# An antibody Fv against a propanediol utilization protein

A lysine on a loop of the target, a bacterial propanediol utilization protein, faced acidic side chains on the starting antibody's heavy chain. The site also spanned nearby strands and a short helix. Every structure and outcome here came from computation, not measurement.

Target sequence: MANALTIRIETTGVVRSGNSKAGNEYHMCEAFGHLPGIPYPQRFEYYAAKQNEILPAGHYECDITCRVKDDRLWFEVDPRQARRVASPAAAKAPVQAAS

Starting Fv: VH: EVKLEESGGGLVQPGGSMKLSCAASGFTFSDHRMDWVRQSPEKGLEWVAEIDPKSRNYAIHYAESVKGRFTVSRDDSKSSVYLQMNSLRAEDTGIYYCSGISYRYWGQGTLVTVSA VL: QVVLTQSPGIMSASPGEKVTITCSASSSLTLMYWFQQKPGTSPKLWIYSTNKLASGVPARFRGSGSGTSYSLTISRMEAEDAATYYCQQTFGLPYTFGGGTKLEIK

A model of the two together, with the target as the first chain:
Amino acid sequence: MANALTIRIETTGVVRSGNSKAGNEYHMCEAFGHLPGIPYPQRFEYYAAKQNEILPAGHYECDITCRVKDDRLWFEVDPRQARRVASPAAAKAPVQAAS
Amino acid sequence: EVKLEESGGGLVQPGGSMKLSCAASGFTFSDHRMDWVRQSPEKGLEWVAEIDPKSRNYAIHYAESVKGRFTVSRDDSKSSVYLQMNSLRAEDTGIYYCSGISYRYWGQGTLVTVSA
Amino acid sequence: QVVLTQSPGIMSASPGEKVTITCSASSSLTLMYWFQQKPGTSPKLWIYSTNKLASGVPARFRGSGSGTSYSLTISRMEAEDAATYYCQQTFGLPYTFGGGTKLEIK
Repeated sequence: MANALTIRIETTGVVRSGNSKAGNEYHMCEAFGHLPGIPYPQRFEYYAAKQNEILPAGHYECDITCRVKDDRLWFEVDPRQARRVASPAAAKAPVQAAS
Repeated sequence: EVKLEESGGGLVQPGGSMKLSCAASGFTFSDHRMDWVRQSPEKGLEWVAEIDPKSRNYAIHYAESVKGRFTVSRDDSKSSVYLQMNSLRAEDTGIYYCSGISYRYWGQGTLVTVSA
Repeated sequence: QVVLTQSPGIMSASPGEKVTITCSASSSLTLMYWFQQKPGTSPKLWIYSTNKLASGVPARFRGSGSGTSYSLTISRMEAEDAATYYCQQTFGLPYTFGGGTKLEIK
């Protein structure tokens, strides 16, 4: 069974909203992603078309959608399939004595 | 030029049914959410329903006042959106508009009168 | 659901006057739409994204606000601006409109 690519994220509830040049409403939502090989969560924004797709502040596991466009891979977080998870004990800050 | 044109309105008795149509042109219809909005002197402008594009799995939402009685649908091959209205009530009387591209464009409206 | 309360419900302004119409939301929003409607016509998008003018809208119009308080301002009233103005939120379902502000020319 091929499993979906997933990412652990922390969301803040902070949202920026507007309309694109094409006219479509958008909501850009603040999150912090746990990327392989990177020790600290990385800030990014995910897209929501509607309020009910905006994840309340918390910890989630999300699927990553992938497609090919113009011979390039494109990856996006899809909040509609996010699964709320417990705050992991491993989310503590790295020990400051490290480099 | 973007154009939306509603049709199908008229006089109907309470408890009756009616289907509204909205024909769209001048934009890539299949890429955009479409909405139905109605207007009456008593309630002003009232959002009725939305239907998302295919890329969002044609998701649908309704105003509580019409849920269970109205059905929105779309046919991307005809660039059209529809509103099937059942169990009509006097309070459903009003001008019905279709609107697209986050309300940038509105049709002229079609009048629905629900009266005995 | 989010209730939008427009104020005033009706007002008159002389040519050249500054006009301000307000829209108060029952909960915090991230953007506001404004529509202009004249009798016998459909609503027209006037301001989107809170403060951006729709195509063809004169530069004397301005939108502003955040959170629960939004406004539409006309720096200098003109006769053609007489119309009813509606605010709308699309942040939460159901989408809701304000009750309208009828603006008349003196």

Binder residues are marked HC (heavy chain) or LC (light chain), unmarked residues belong to the target, and numbering is sequential along each chain. Each mutant was made from and compared with the baseline, the best design up to that point.

## HC D52L/LC Y48F

HC D52 formed a salt bridge with K50, and framework residue LC Y48 rested against N19. Predicted binding after the two mutations was weaker. The mutant could not be placed reliably. Losing the carboxylate beside K50 was a plausible cause, though the missing tyrosine hydroxyl may have contributed.

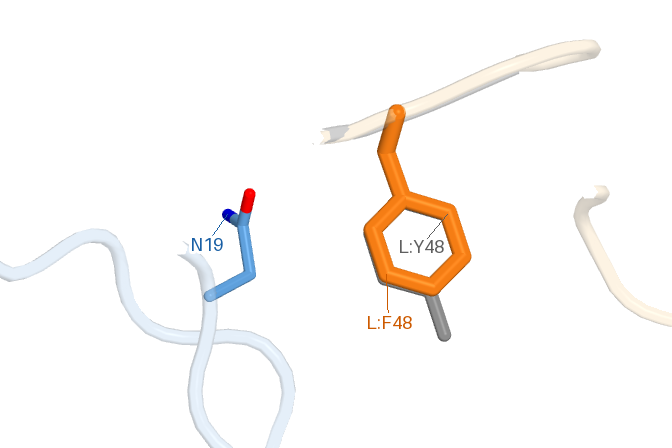
LC Y48F beside N19 in superposed models, with the old side chain gray, the new one orange and target residues blue. In every panel, a dashed line is a polar contact in that particular model; the text follows the consensus of the predictions, so the two can differ.

## HC R104G/LC F91Y

HC R104 grazed N19 and G23, while LC F91 lay against Q51. The pair probably left the binder holding the target less tightly. No dependable pose emerged. Glycine may have loosened CDR-H3, or the added hydroxyl may have fitted poorly.

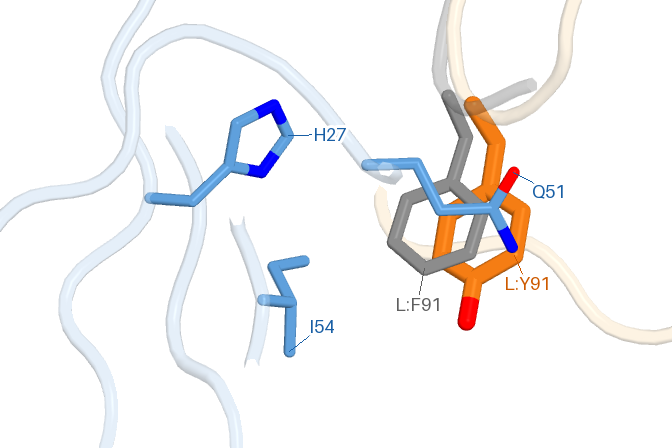
LC F91Y in superposition, with H27, Q51 and I54.

## LC S49P/LC Y95N

LC S49 hydrogen-bonded to N19, and LC Y95 brushed K50. There was reason to expect weaker binding from this mutant. Its placement was uncertain. Proline lacks serine's hydroxyl and constrains the backbone, but its effect could not be separated from the loss of the aromatic ring.

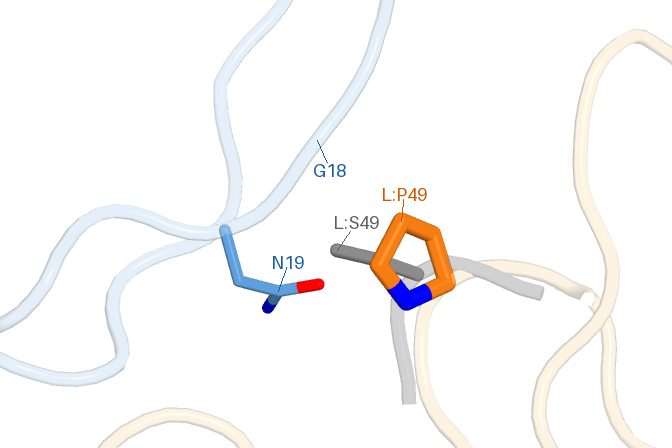
LC S49P in superposition, near G18 and N19.

## HC R56K

HC R56 made a salt bridge with E53, close to the like charge of R80. The binder carrying lysine underperformed the baseline in predicted binding. It had no trustworthy pose. Since the charge was conserved, arginine's reach or its broad guanidinium group probably mattered.

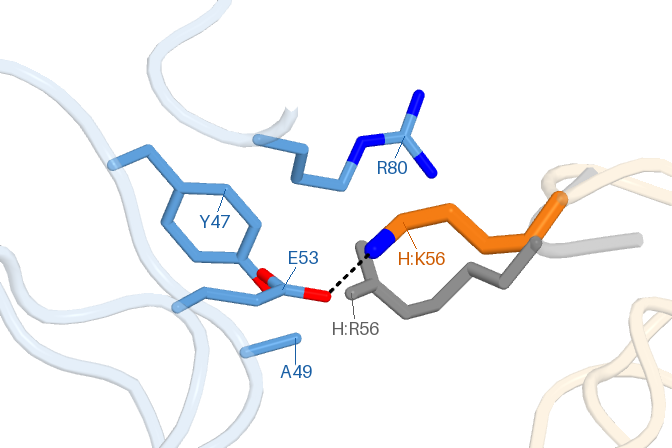
HC R56K with Y47, A49, E53 and R80.

## LC T30L/LC T90W

LC T30 made only glancing contact with H27, as did LC T90 with E25. Computed binding after these mutations was weaker. The model settled on no clear arrangement. Both side chains grew, tryptophan especially, so crowding was one possible explanation.

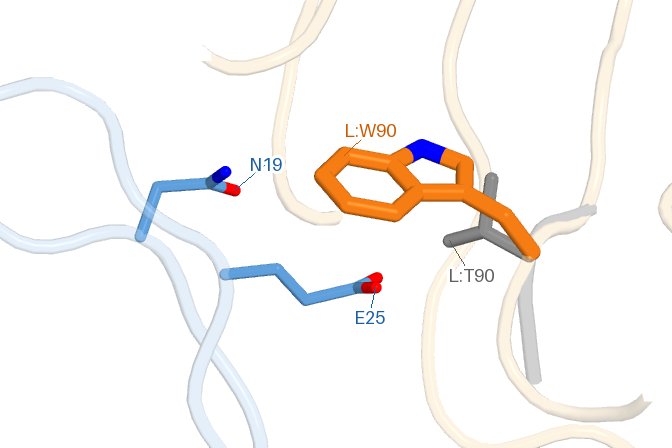
LC T90W in superposition, with N19 and E25.

## LC T30V

LC T30, at the edge of H27, was next changed alone. Valine probably left the binder gripping the target more tightly, and it entered the baseline. LC V30 nestled against V15 and I54. Elsewhere, HC R104 gained packing and a hydrogen bond with N19, and LC K52 bonded to the S17 backbone. Exchanging a hydroxyl for a methyl apparently suited this nonpolar patch without adding bulk.

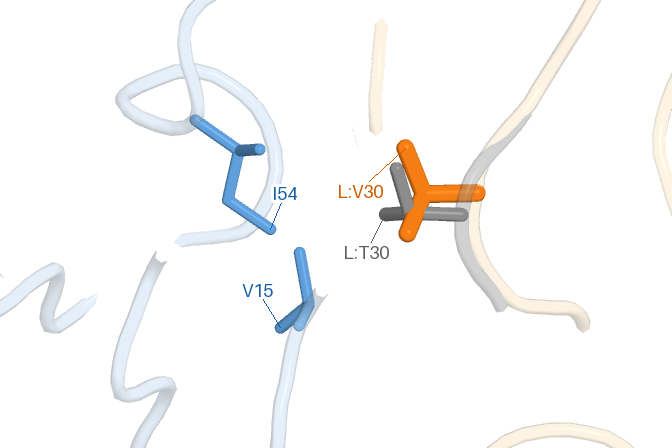
LC T30V in superposition, with V15 and I54.

## LC Y33Q

The hydroxyl of LC Y33 could donate a hydrogen bond, and its partner was E25. There was reason to expect that glutamine made binding much weaker. No credible pose was found. Glutamine is also a donor, but it is shorter and more flexible, which suggested that the rigid ring was needed to position the bond.

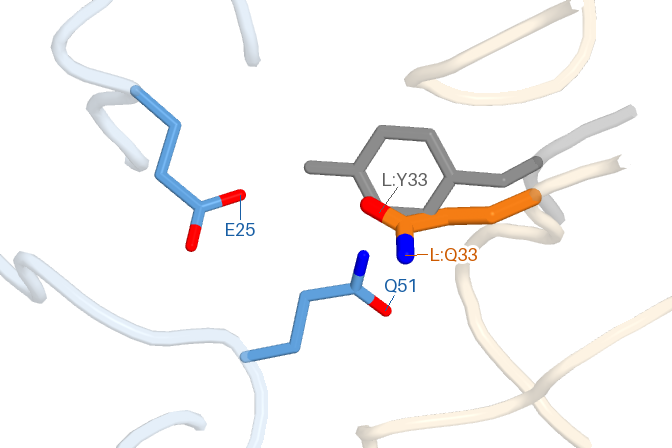
LC Y33Q with E25 and Q51.

## HC E50Q/LC F91M

HC E50 lay along K50 and formed a salt bridge with it, while LC F91 now touched both Q51 and I54. This mutant fell far short of the baseline in modelled binding. Its orientation remained unresolved. A charge and a flat ring disappeared together, and either loss could have been responsible.

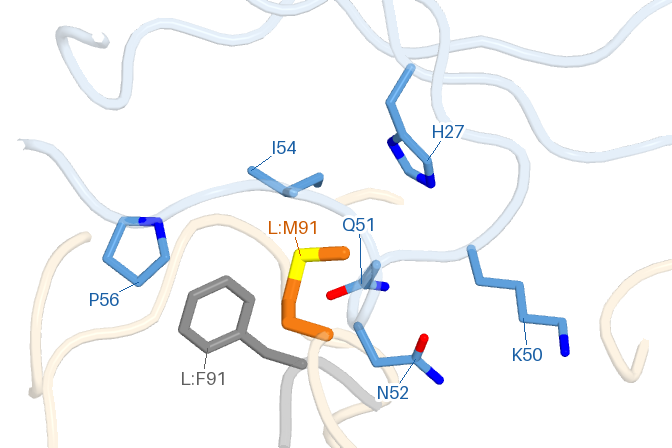
LC F91M in superposition, among H27, K50, Q51, N52, I54 and P56.

## HC S102G/LC Y33V

HC S102 hydrogen-bonded to the backbone of E25, the residue also held by LC Y33. Predicted binding after both mutations was far weaker. The Fv could not be positioned with confidence. Neither replacement had a hydroxyl, so the grip on E25 was the likely casualty.

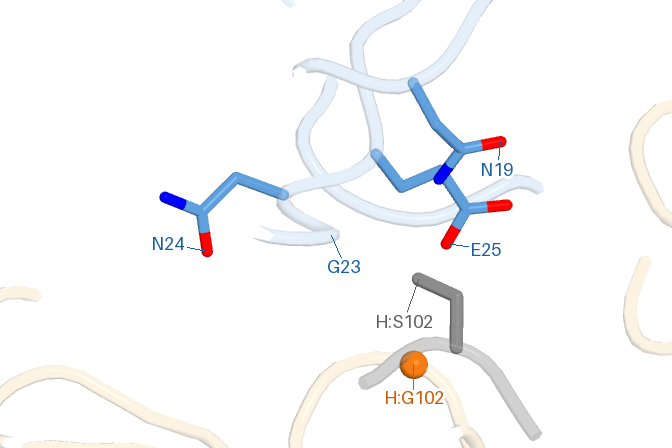
HC S102G with N19, G23, N24 and E25.

## LC L31I/LC F91L

LC L31 leaned on Q51, and LC F91 on Q51 and I54. These mutations probably left the binder attached far less tightly. The prediction offered no reliable pose. Both positions stayed hydrophobic, which pointed to side-chain shape without showing which change mattered more.

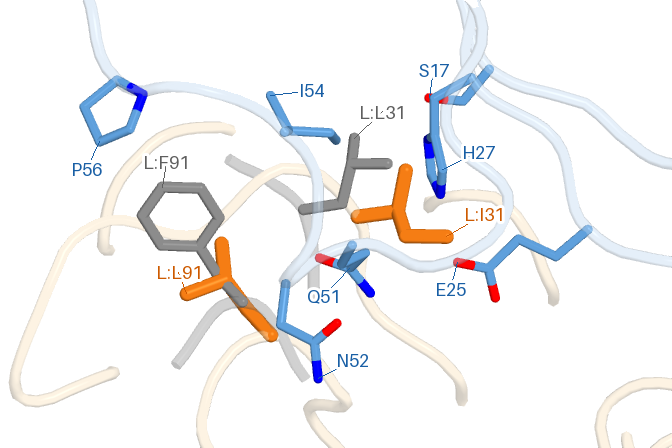
LC L31I/LC F91L with S17, E25, H27, Q51, N52, I54 and P56.

## HC R33K/LC L31Y

HC R33 lay against K50, and LC L31 against Q51. There was reason to expect stronger binding, and both mutations joined the baseline. HC K33 kept the K50 contact, while LC Y31 spread across V15, S17, H27 and Q51 and hydrogen-bonded to S17. In exchange, HC R104 stopped packing against N19, LC V30 left V15, and LC K52 lost its bond to S17. The tyrosine's wider footprint offered a likely explanation, although neither mutation was tested alone.

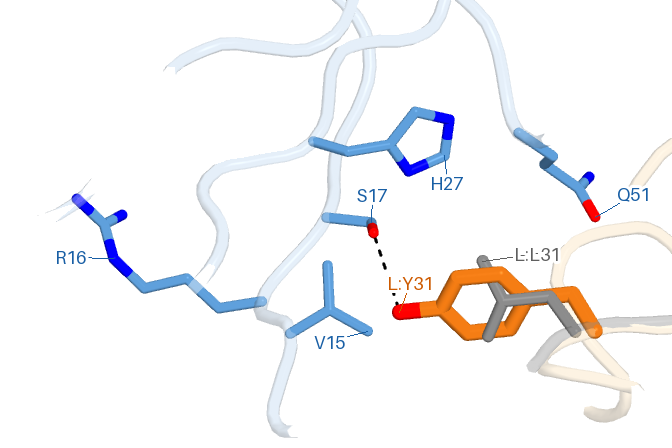
LC L31Y with V15, R16, S17, H27 and Q51.

## LC L29V/LC Y48Q

LC L29 had no persistent contact with the target, and LC Y48 by now only skimmed N19. The binder carrying both mutations outperformed the baseline in predicted binding and replaced it. LC Q48 hydrogen-bonded to N19 and E25, and LC V30 picked up packing against I54. The amide seemed to suit these polar neighbors better than a ring did. LC V29 made no lasting contact, but an indirect effect on its loop remained possible.

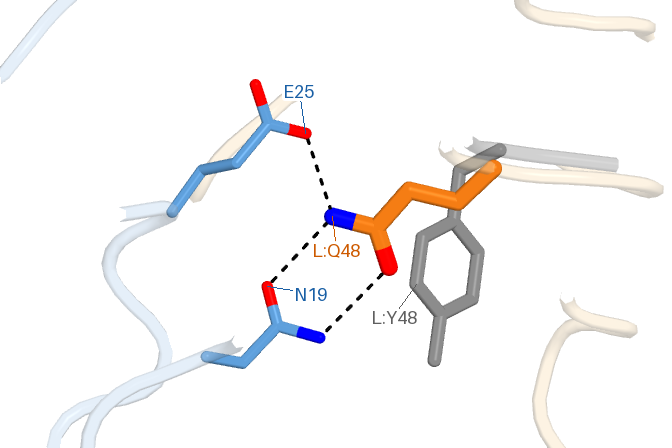
LC Y48Q with N19 and E25.

## HC E50Y/HC I101D

HC E50 still paired with K50, and HC I101 sat against G23. Modelled binding after these mutations was much weaker. No convincing complex formed in the prediction. Like the earlier glutamine, tyrosine removed a charge partner of K50, while aspartate put a charge at a nonpolar contact. Either could have been costly.

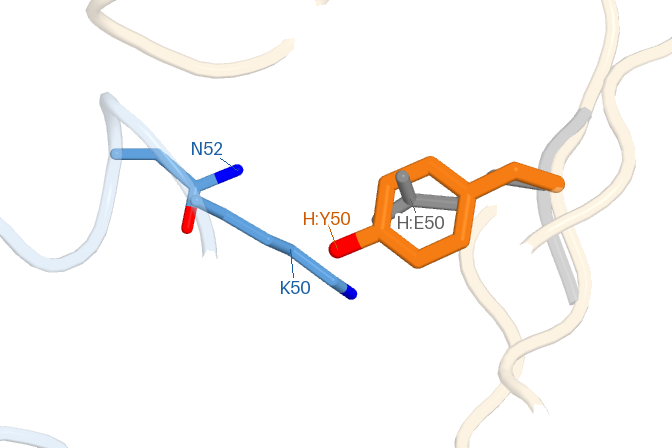
HC E50Y in superposition, with K50 and N52.

## LC T90D

In this baseline, LC T90 hydrogen-bonded to Q51 and made a main-chain hydrogen bond with N52. Aspartate probably left the binder holding the target much less tightly. LC D90 still bonded to Q51 and packed against it, but lost the N52 bond and brought negative charge close to E25. LC F91 shifted from I54 to Q51. New contacts from LC Y31 to Q51 and from LC Y33 to E25 apparently failed to offset the repulsion and rearrangement.

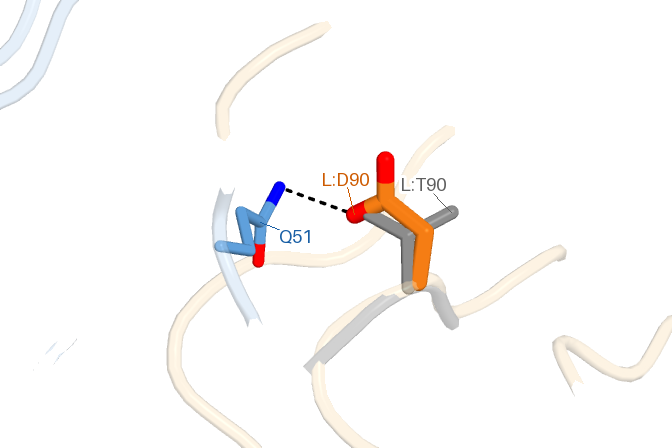
LC T90D beside Q51.

## LC F91L

LC F91 now rested on I54 and P56. There was reason to expect that leucine alone made binding far weaker. LC L91 touched Q51 instead. LC Y33 gained packing with E25, but LC V30 lost I54, LC T90 lost its main-chain bond with N52, and HC D31 lost its backbone bond to N24. A flat, nonpolar ring probably seated the interface here, consistent with the setbacks of the paired tyrosine, methionine and leucine mutants.

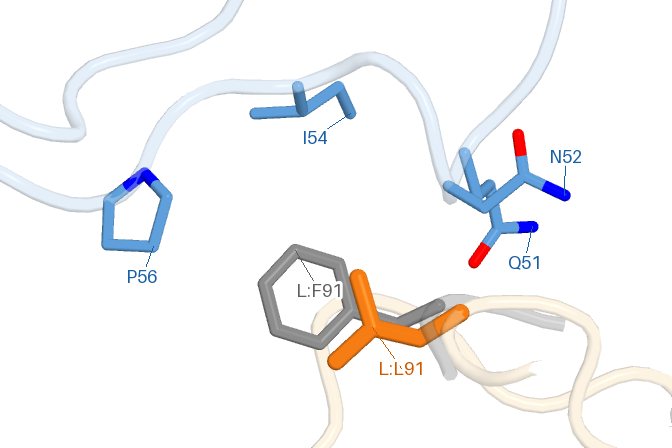
LC F91L with Q51, N52, I54 and P56.

## What the target wants from a binder

The best design overall carried HC R33K/LC L29V/LC T30V/LC L31Y/LC Y48Q. Its predicted binding was far stronger than that of the starting Fv, and its interface was modelled with moderate confidence.

Final Fv: VH: EVKLEESGGGLVQPGGSMKLSCAASGFTFSDHKMDWVRQSPEKGLEWVAEIDPKSRNYAIHYAESVKGRFTVSRDDSKSSVYLQMNSLRAEDTGIYYCSGISYRYWGQGTLVTVSA VL: QVVLTQSPGIMSASPGEKVTITCSASSSVVYMYWFQQKPGTSPKLWIQSTNKLASGVPARFRGSGSGTSYSLTISRMEAEDAATYYCQQTFGLPYTFGGGTKLEIK

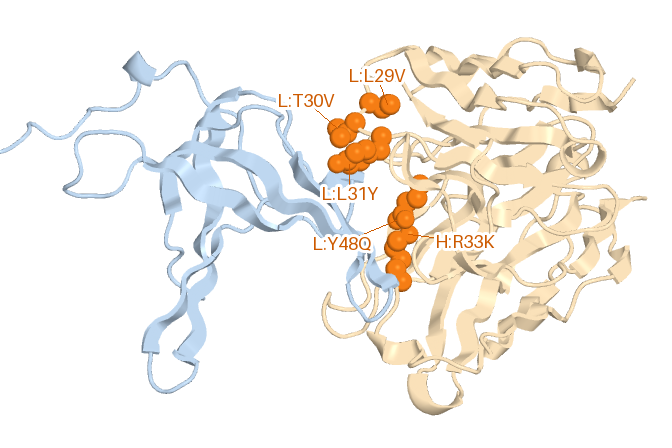
The final complex, with the target pale blue, the binder pale orange and side chains that differ from the start as orange spheres.

The predictions favor acidic side chains at HC 50 and HC 52 around K50, though both were changed only in pairs, and arginine at HC 56 for E53. Around E25 and N19 they favor neutral hydrogen-bonding groups: tyrosine at LC 33, with less direct evidence for glutamine at LC 48 and serine at HC 102. The surface running from V15 to I54 and P56 appears to want valine at LC 30, tyrosine at LC 31 and phenylalanine at LC 91, with a small, neutral threonine at LC 90 beside Q51 and N52.

They disfavor an acid at LC 90 near E25, removal of the charge partners of K50, and loss of the rings at LC 33 and LC 91. Similar chemistry was no guarantee: lysine at HC 56 and leucine at LC 91 each weakened predicted binding on its own.